# Reshaping a minibinder against a bacterial Gcp-like protein

A methionine lies among lysines and other hydrophobic residues on a helical face of the target, a bacterial Gcp-like domain-containing protein. A 73-residue minibinder rests its second and third helices against this face. Every structure here is predicted, and each verdict on binding comes from computation on those structures, not from measurement.

Target sequence: MKNLIVDATRDKIFLTLIVSENIYTCTHENSKINFEKLMILINDFLKVNSSTLDQINIIYVNRGPGSFAGIRNSLATIKALFLTKKINYYCFSFEDFKGFKEVKYEEVPSLCEKFKIKKNLINPIYLS

Starting binder: EEEEEEEEEEEEEGESDEEREEKIVKLEKRIIKLVEFLEDPEDDSPEMKEKKEKAAARLKKLLKRIFKLLDKQ

Co-folded model of the target and the binder:
């Protein structure tokens, strides 16, 4: 079981891959160019860690609050993957995990289950 | 309404990784716009439903092209 966590809402783009007990991470600058090539960034990250998109069980994507461009592009990219490759996803926010502080990305899959986050639902948090 | 005609891009011998990346970025920008259109809940008219069906078909076609390009890396 391989799970991918994508967070483009913060001061960097964080990618995390969980393969059983192993956790792999990388970061990229939160630039317009990087938001527009998320598919490449994800594919390269998976290849470096001997993985492919076809092996991903679930994607977890941060829905905000945070960077408007990051949220927009990351949610659209993950939705496109669901529509074409049938990769299920959860849109999470750290604010969804009431009572938990300083949540690490490797904790996100279990917390989404604990808090009953709805599967395959786009619900961004844009700052107004 | 301008319809973008898409010919399936074939890899030419000698295509650089940078050229392939540029094609992927261009396709991803279009995918983002299509997803945003598909997610807009404002209009349930028969005309809008037909446009959304065409957009969904276009999205699948564009993603097939992206995966084909990614597999060549």
């Amino acid at each position: 079981m391989k799970n991918l966590i994508v967070d483009a809402t913060r001061d960097k783009i964080f990618l995390t891959l969980i393969v059983s007990e192993n956790i792999y991470t990388c970061t990229h600058e939160n630039s317009k160019i990087n938001f527009e090539k998320l598919m490449i960034l994800i594919n390269d990250f998976l290849k470096v860690n001997s993985s492919t998109l076809d092996q991903i069980n679930i994607i977890y994507v941060n829905r905000g609050p945070g960077s408007f461009a990051g949220i927009r592009n990351s949610l659209a990219t993950i939705k496109a993957l669901f529509l074409t490759k049938k990769i299920n996803y959860y849109c999470f926010s750290f604010e969804d995990f009431k009572g938990f502080k300083e949540v690490k990305y490797e904790e996100v899959p279990s917390l989404c289950e604990k808090f009953k986050i709805k599967k395959n639902l786009i619900n961004p948090i844009y700052l107004s | 309404e301008e319809e973008e005609e898409e010919e399936e891009e074939e890899e030419e011998e000698g295509e650089s990784d940078e050229e392939r990346e540029e094609k992927i970025v261009k396709l991803e920008k279009r995918i983002i716009k299509l997803v945003e259109f598909l997610e807009d809940p404002e209009d349930d008219s028969p005309e809008m439903k037909e446009k959304k069906e065409k957009a969904a078909a276009r999205l699948k076609k564009l993603l097939k092209r992206i995966f084909k390009l990614l597999d060549k890396q």

Each trial alters the running best, initially the starting binder, and is compared with it.

## Threonine in place of Ile32

The binder's Ile32, on helix 2, touches the target's Asn73 and Ala76. With threonine, the modelled interface deteriorates sharply. No reliable binding arrangement emerges. Threonine keeps a branched shape but adds a hydroxyl, which probably suits this spot poorly.

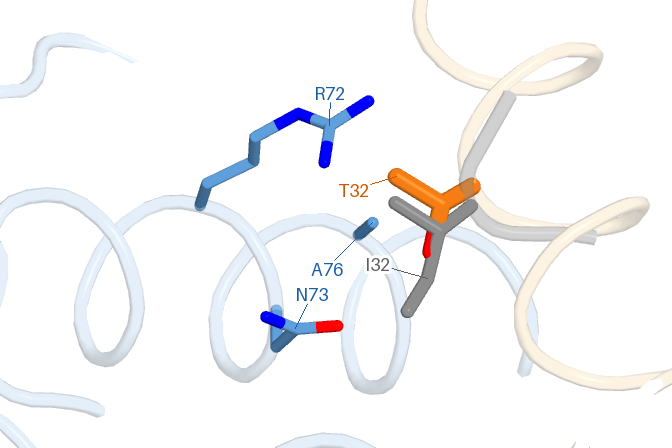
Threonine in place of Ile32 near the target's Arg72, Asn73 and Ala76, with the old side chain gray, the new one orange and target residues blue. Each close-up shows one of several predicted models, with close polar atoms joined by dashes; a bond that most other predictions lack is treated as absent in the text.

## Methionine in place of Ala56

Ala56, on binder helix 3, has no consistent contact with the target. The methionine variant is more likely to bind, by the model, and becomes the running best. Its longer side chain reaches the target's Leu83, plausibly adding hydrophobic burial, although the binder's Phe67 loses touch with target Leu81.

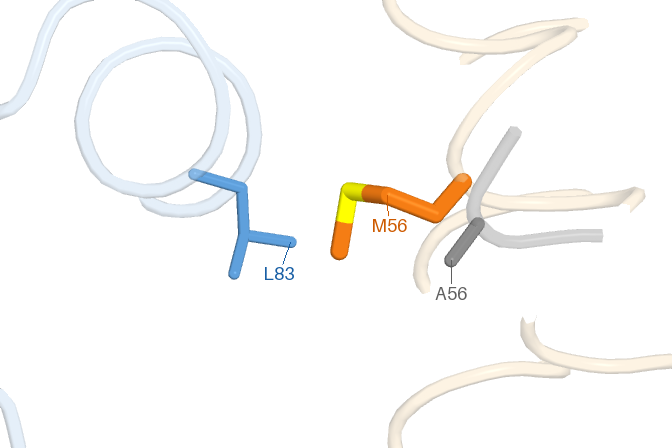
Methionine in place of Ala56, beside the target's Leu83.

## Tryptophan in place of Ile32

The binder's Ile32 still lies against the target's Asn73 and Ala76. Tryptophan makes the modelled interface deteriorate. The ring meets the same partners and binder Phe67 regains target Leu81, but binder Glu28 loses its contact with target Lys37 and its hydrogen bond to the Leu38 backbone. The extra bulk may disturb how helix 2 sits.

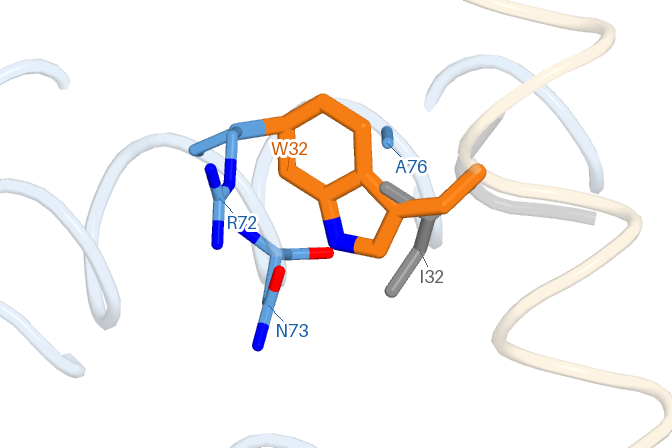
Tryptophan in place of Ile32, with the target's Arg72, Asn73 and Ala76.

## Histidine in place of Glu28, valine in place of Ile32

The binder's Glu28 touches the target's Glu36, Lys37 and Met39, hydrogen-bonding to Thr77 and the backbone of Leu38 and Met39. Binder Ile32 meets target Asn73 and Ala76. The modelled interface improves, and both substitutions enter the running best.

His28 touches target Glu36 and hydrogen-bonds to Asn73, while Val32 lies against Arg72 and Ala76. Binder Phe67 regains target Leu81, and binder Lys29 loses its salt bridge to target Glu36. Removing an acid beside that glutamate may help, but neither substitution can be credited alone.

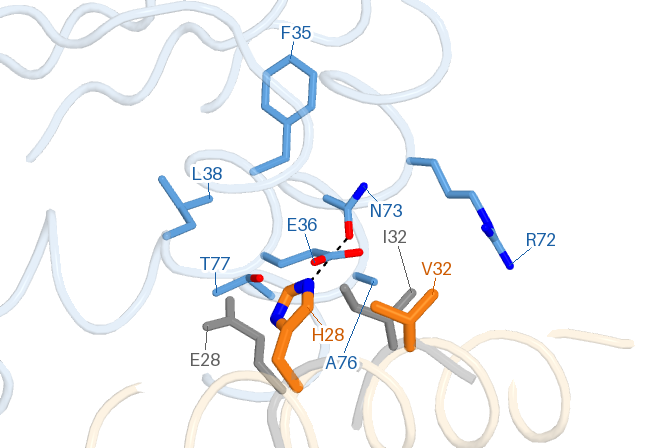
Histidine in place of Glu28 and valine in place of Ile32, near the target's Glu36, Arg72, Asn73 and Ala76.

## Leucine in place of Ile24, aspartate in place of Glu39

On binder helix 2, Ile24 touches the target's Ile40, and Glu39 its Lys79. This pair is far less likely to bind, by the model. The binder finds no dependable placement, so there are no contacts to show which substitution is responsible.

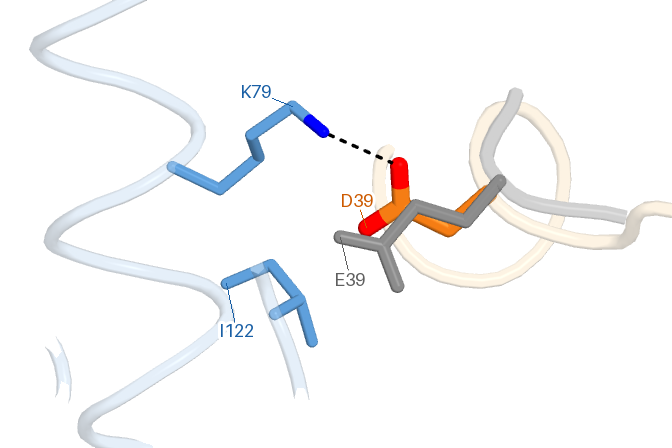
Aspartate in place of Glu39, with the target's Lys79 and Ile122.

## Glutamine in place of Lys29

The binder's Lys29 rests against the target's Glu36. Glutamine leaves the modelled interface about level, and lysine stays. The amide keeps the contact and adds a hydrogen bond, suggesting that positive charge is dispensable here.

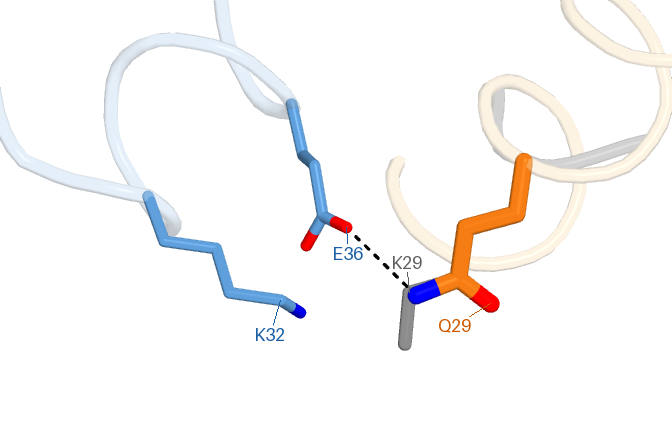
Glutamine in place of Lys29, near the target's Lys32 and Glu36.

## Lysine in place of Glu39

The binder's Glu39 lies against the target's Lys79. When its charge is reversed, the modelled interface deteriorates severely. The new lysine touches target Ile122 and no longer meets Lys79, probably because the two positive charges repel.

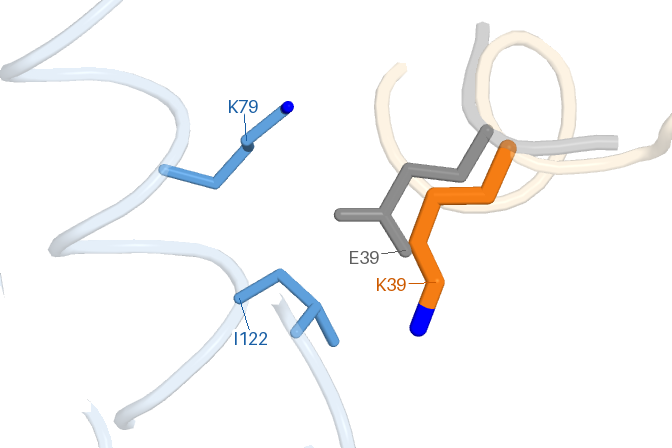
Lysine in place of Glu39, with the target's Lys79 and Ile122.

## Aspartate in place of Leu70

Leu70, late in binder helix 3, touches the target's Ile40 and Asn43. The aspartate variant is about as likely to bind, by the model, so leucine remains. Asp70 keeps the Ile40 contact, hydrogen-bonds to Asn43 and forms a salt bridge with target Lys47, but approaches the like-charged Asp44. Contacts along helix 2 also shift. The polar gains may simply offset the costs.

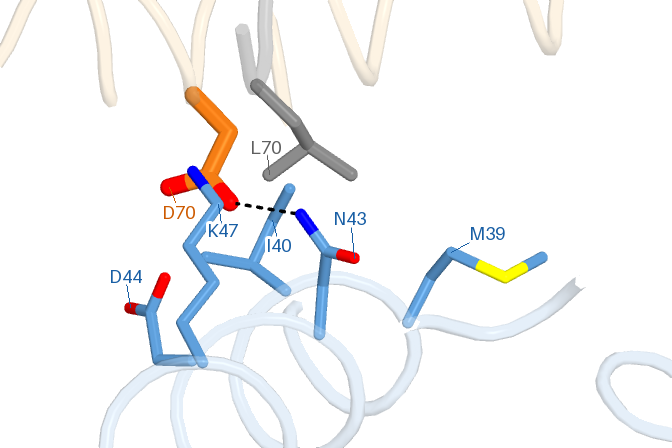
Aspartate in place of Leu70, among the target's Ile40, Asn43, Asp44 and Lys47.

## Leucine in place of Ile24

The binder's Ile24, which touches the target's Ile40, now changes alone. The modelled interface deteriorates drastically. Again no trustworthy arrangement appears. Leucine matches isoleucine in size, so branching probably matters. This substitution could account for the earlier paired result, leaving the effect of Asp39 unknown.

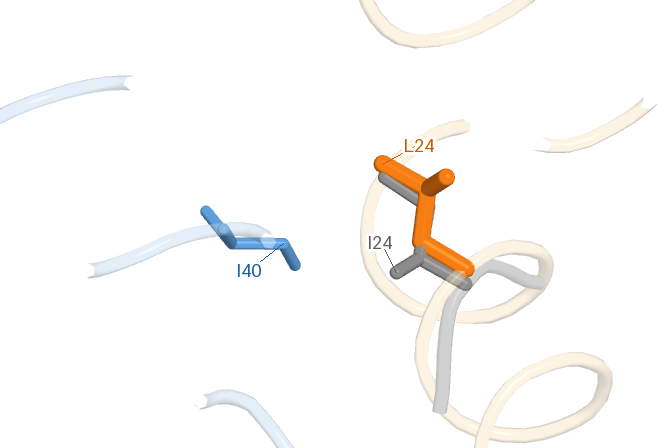
Leucine in place of Ile24, beside the target's Ile40.

## Threonine in place of Leu70

The binder's Leu70 meets the target's Ile40 and Asn43. With threonine, the design is much less likely to bind, by the model. Thr70 still touches Ile40 and hydrogen-bonds to Asn43. It may give up leucine's hydrophobic surface without gaining aspartate's compensating salt bridge.

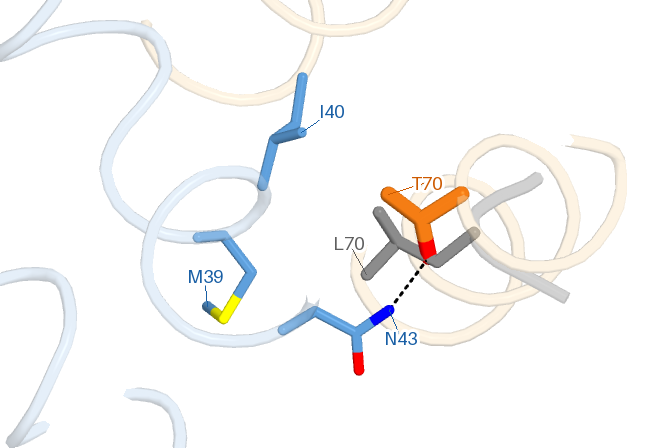
Threonine in place of Leu70, with the target's Met39, Ile40 and Asn43.

## Asparagine in place of Gln73

The binder's last residue, Gln73, only grazes the target's Ile40, Asn43, Asp44 and Lys47. The modelled interface is essentially unchanged by asparagine, which is not kept. The shorter amide brushes Lys47 alone, and the terminus seems to contribute little.

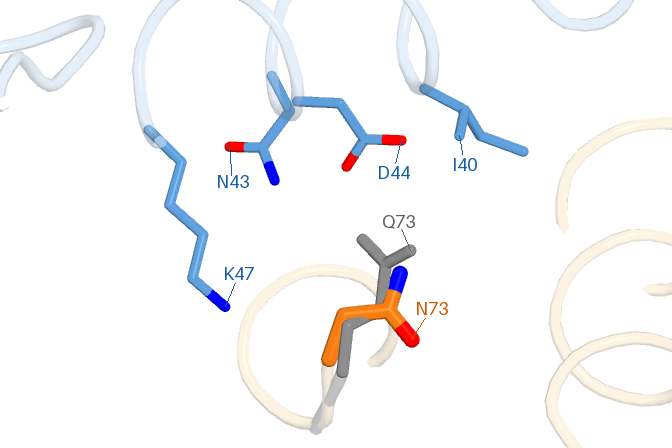
Asparagine in place of Gln73, near the target's Ile40, Asn43, Asp44 and Lys47.

## Isoleucine in place of Glu21 and of Val32

The binder's Glu21 touches the target's Ile40 and forms a salt bridge with Lys37, while binder Val32 meets target Arg72 and Ala76. Together, the substitutions make the modelled interface deteriorate. Both isoleucines keep those neighbours, but the salt bridge disappears and binder His28 fits less closely against target Asn73. Binder Glu39 gains target Ile122. Either substitution could be the cause.

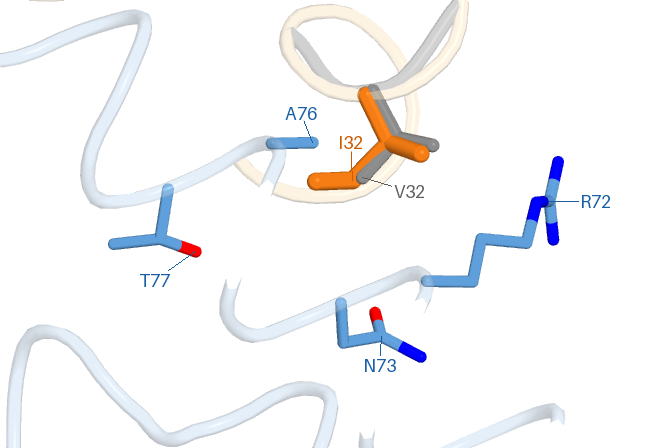
Isoleucine in place of Val32, with the target's Arg72, Asn73, Ala76 and Thr77.

## Methionine in place of Leu63

Leu63, on binder helix 3, touches the target's Ala80 and Thr84. Methionine improves the modelled interface and joins the running best. It keeps both partners and also reaches Leu81, while binder Leu70 gains target Met39. Binder Leu59 and Lys60 lose contact with target Ala80 and Thr84, respectively. A flexible, unbranched chain probably fills this hydrophobic patch better.

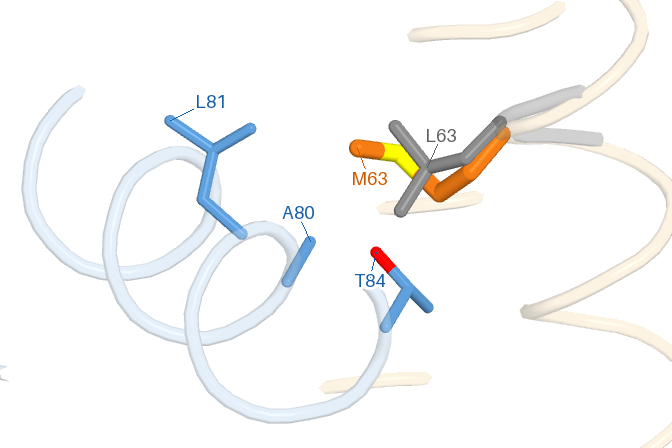
Methionine in place of Leu63, against the target's Ala80, Leu81 and Thr84.

## Methionine in place of Val35, phenylalanine in place of Leu70

The binder's Val35 touches the target's Ala76, Lys79 and Ala80, and its Leu70 meets target Met39, Ile40 and Asn43. By the model, this variant is far less likely to bind. Both new residues keep these partners, and Met35 adds target Leu83. Binder Met63 gains target Met39, but Phe67 loses both Met39 and Leu81. Crowding is plausible, though its source is unresolved.

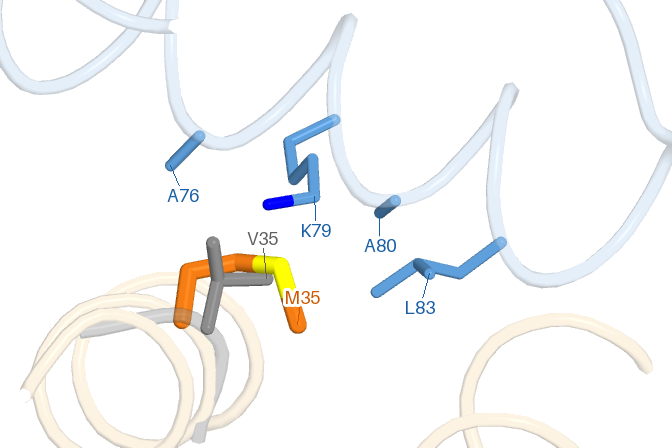
Methionine in place of Val35, with the target's Ala76, Lys79, Ala80 and Leu83.

## Threonine in place of Glu21

The binder's Glu21 touches the target's Lys37 and Ile40, forming a salt bridge with the lysine. The modelled interface holds steady with threonine, and glutamate stays. Thr21 keeps both neighbours without the bridge, so losing that bridge probably does not explain the result with paired isoleucines.

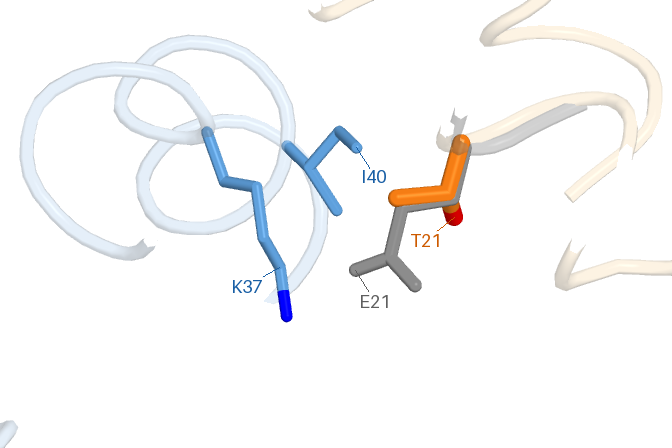
Threonine in place of Glu21, beside the target's Lys37 and Ile40.

## Glutamine in place of Phe67

Phe67, on binder helix 3, touches the target's Met39, Leu53, Leu81 and Lys85. Glutamine leaves the design about equally likely to bind, by the model, and is not adopted. Gln67 trades those contacts for a hydrogen bond to Lys85, and binder Leu59 regains target Ala80. The contacts do not readily explain why losing the ring costs so little.

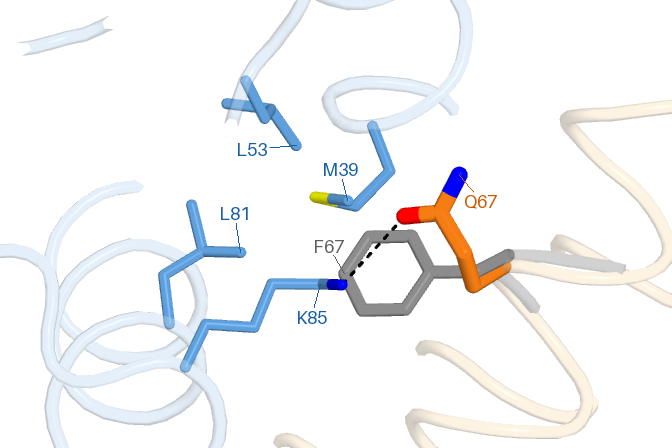
Glutamine in place of Phe67, with the target's Met39, Leu53, Leu81 and Lys85.

## Glutamate in place of Lys29

The binder's Lys29 lies against the target's Glu36. Reversing the charge barely alters the modelled interface, so lysine is retained. Glu29 sits near the like-charged Glu36, perhaps with enough solvent around them to soften the repulsion.

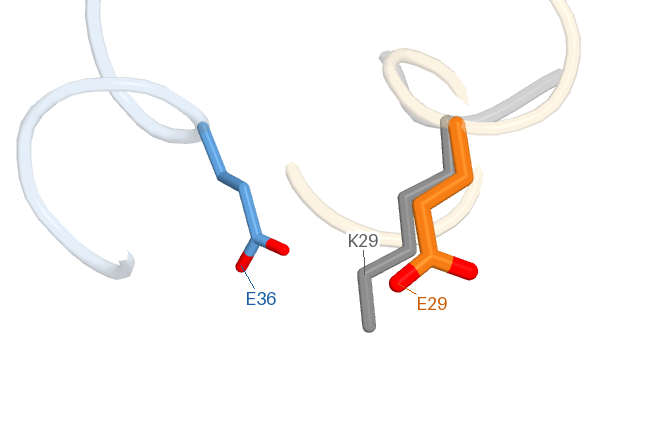
Glutamate in place of Lys29, beside the target's Glu36.

## Tryptophan in place of Ile24

The binder's Ile24 touches the target's Ile40. With tryptophan, the modelled interface deteriorates greatly. The ring spreads across target Lys37, Met39 and Ile40, and binder His28 and Met63 gain contacts. However, binder Glu21, Lys29 and Phe67 lose target Ile40, Glu36 and Met39, respectively. As with leucine, departing from isoleucine's shape seems to spoil the fit.

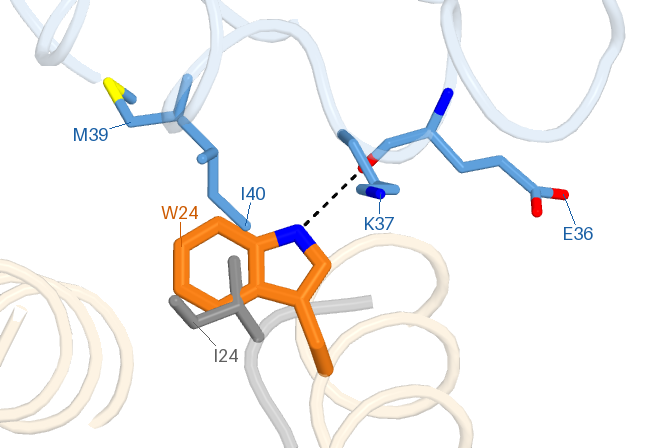
Tryptophan in place of Ile24, among the target's Glu36, Lys37, Met39 and Ile40.

## What this target wants from a binder

The best design overall carries His28, Val32, Met56 and Met63. By the model, it is far more likely to bind than the starting binder, and its interface is predicted with confidence.

Final binder: EEEEEEEEEEEEEGESDEEREEKIVKLHKRIVKLVEFLEDPEDDSPEMKEKKEKAMARLKKLMKRIFKLLDKQ

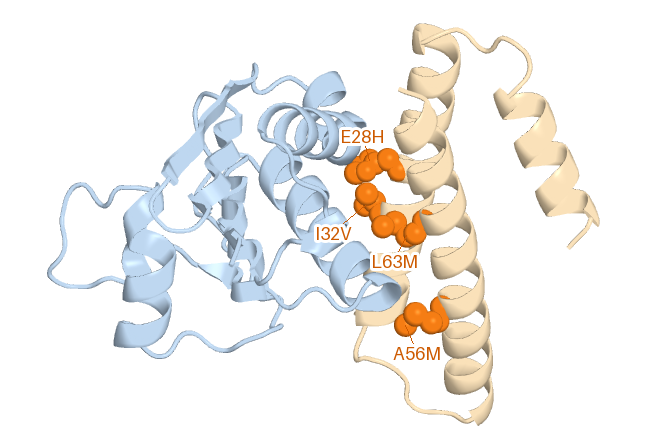
The final complex, with the target pale blue, the binder pale orange and the side chains that differ from the start as orange spheres.

On binder helix 2, the predictions favor isoleucine at 24 against the target's Ile40, a compact hydrophobic residue at 32 by its Ala76, and glutamate at 39 in a salt bridge with its Lys79. His28, hydrogen-bonded to target Asn73, is favored in combination with Val32. On helix 3, they favor methionines at 56 and 63, reaching the target's patch of Ala80, Leu81, Leu83 and Thr84. Position 70 accepts leucine, or an aspartate that pairs with target Lys47.

Binder positions 21, 29, 67 and 73 tolerate the polar substitutions tried. The predictions argue against leucine or tryptophan at 24, threonine or tryptophan at 32, lysine at 39, threonine at 70, and enlarging 35 and 70 together. Extra contacts help little when a new side chain appears to displace its neighbours.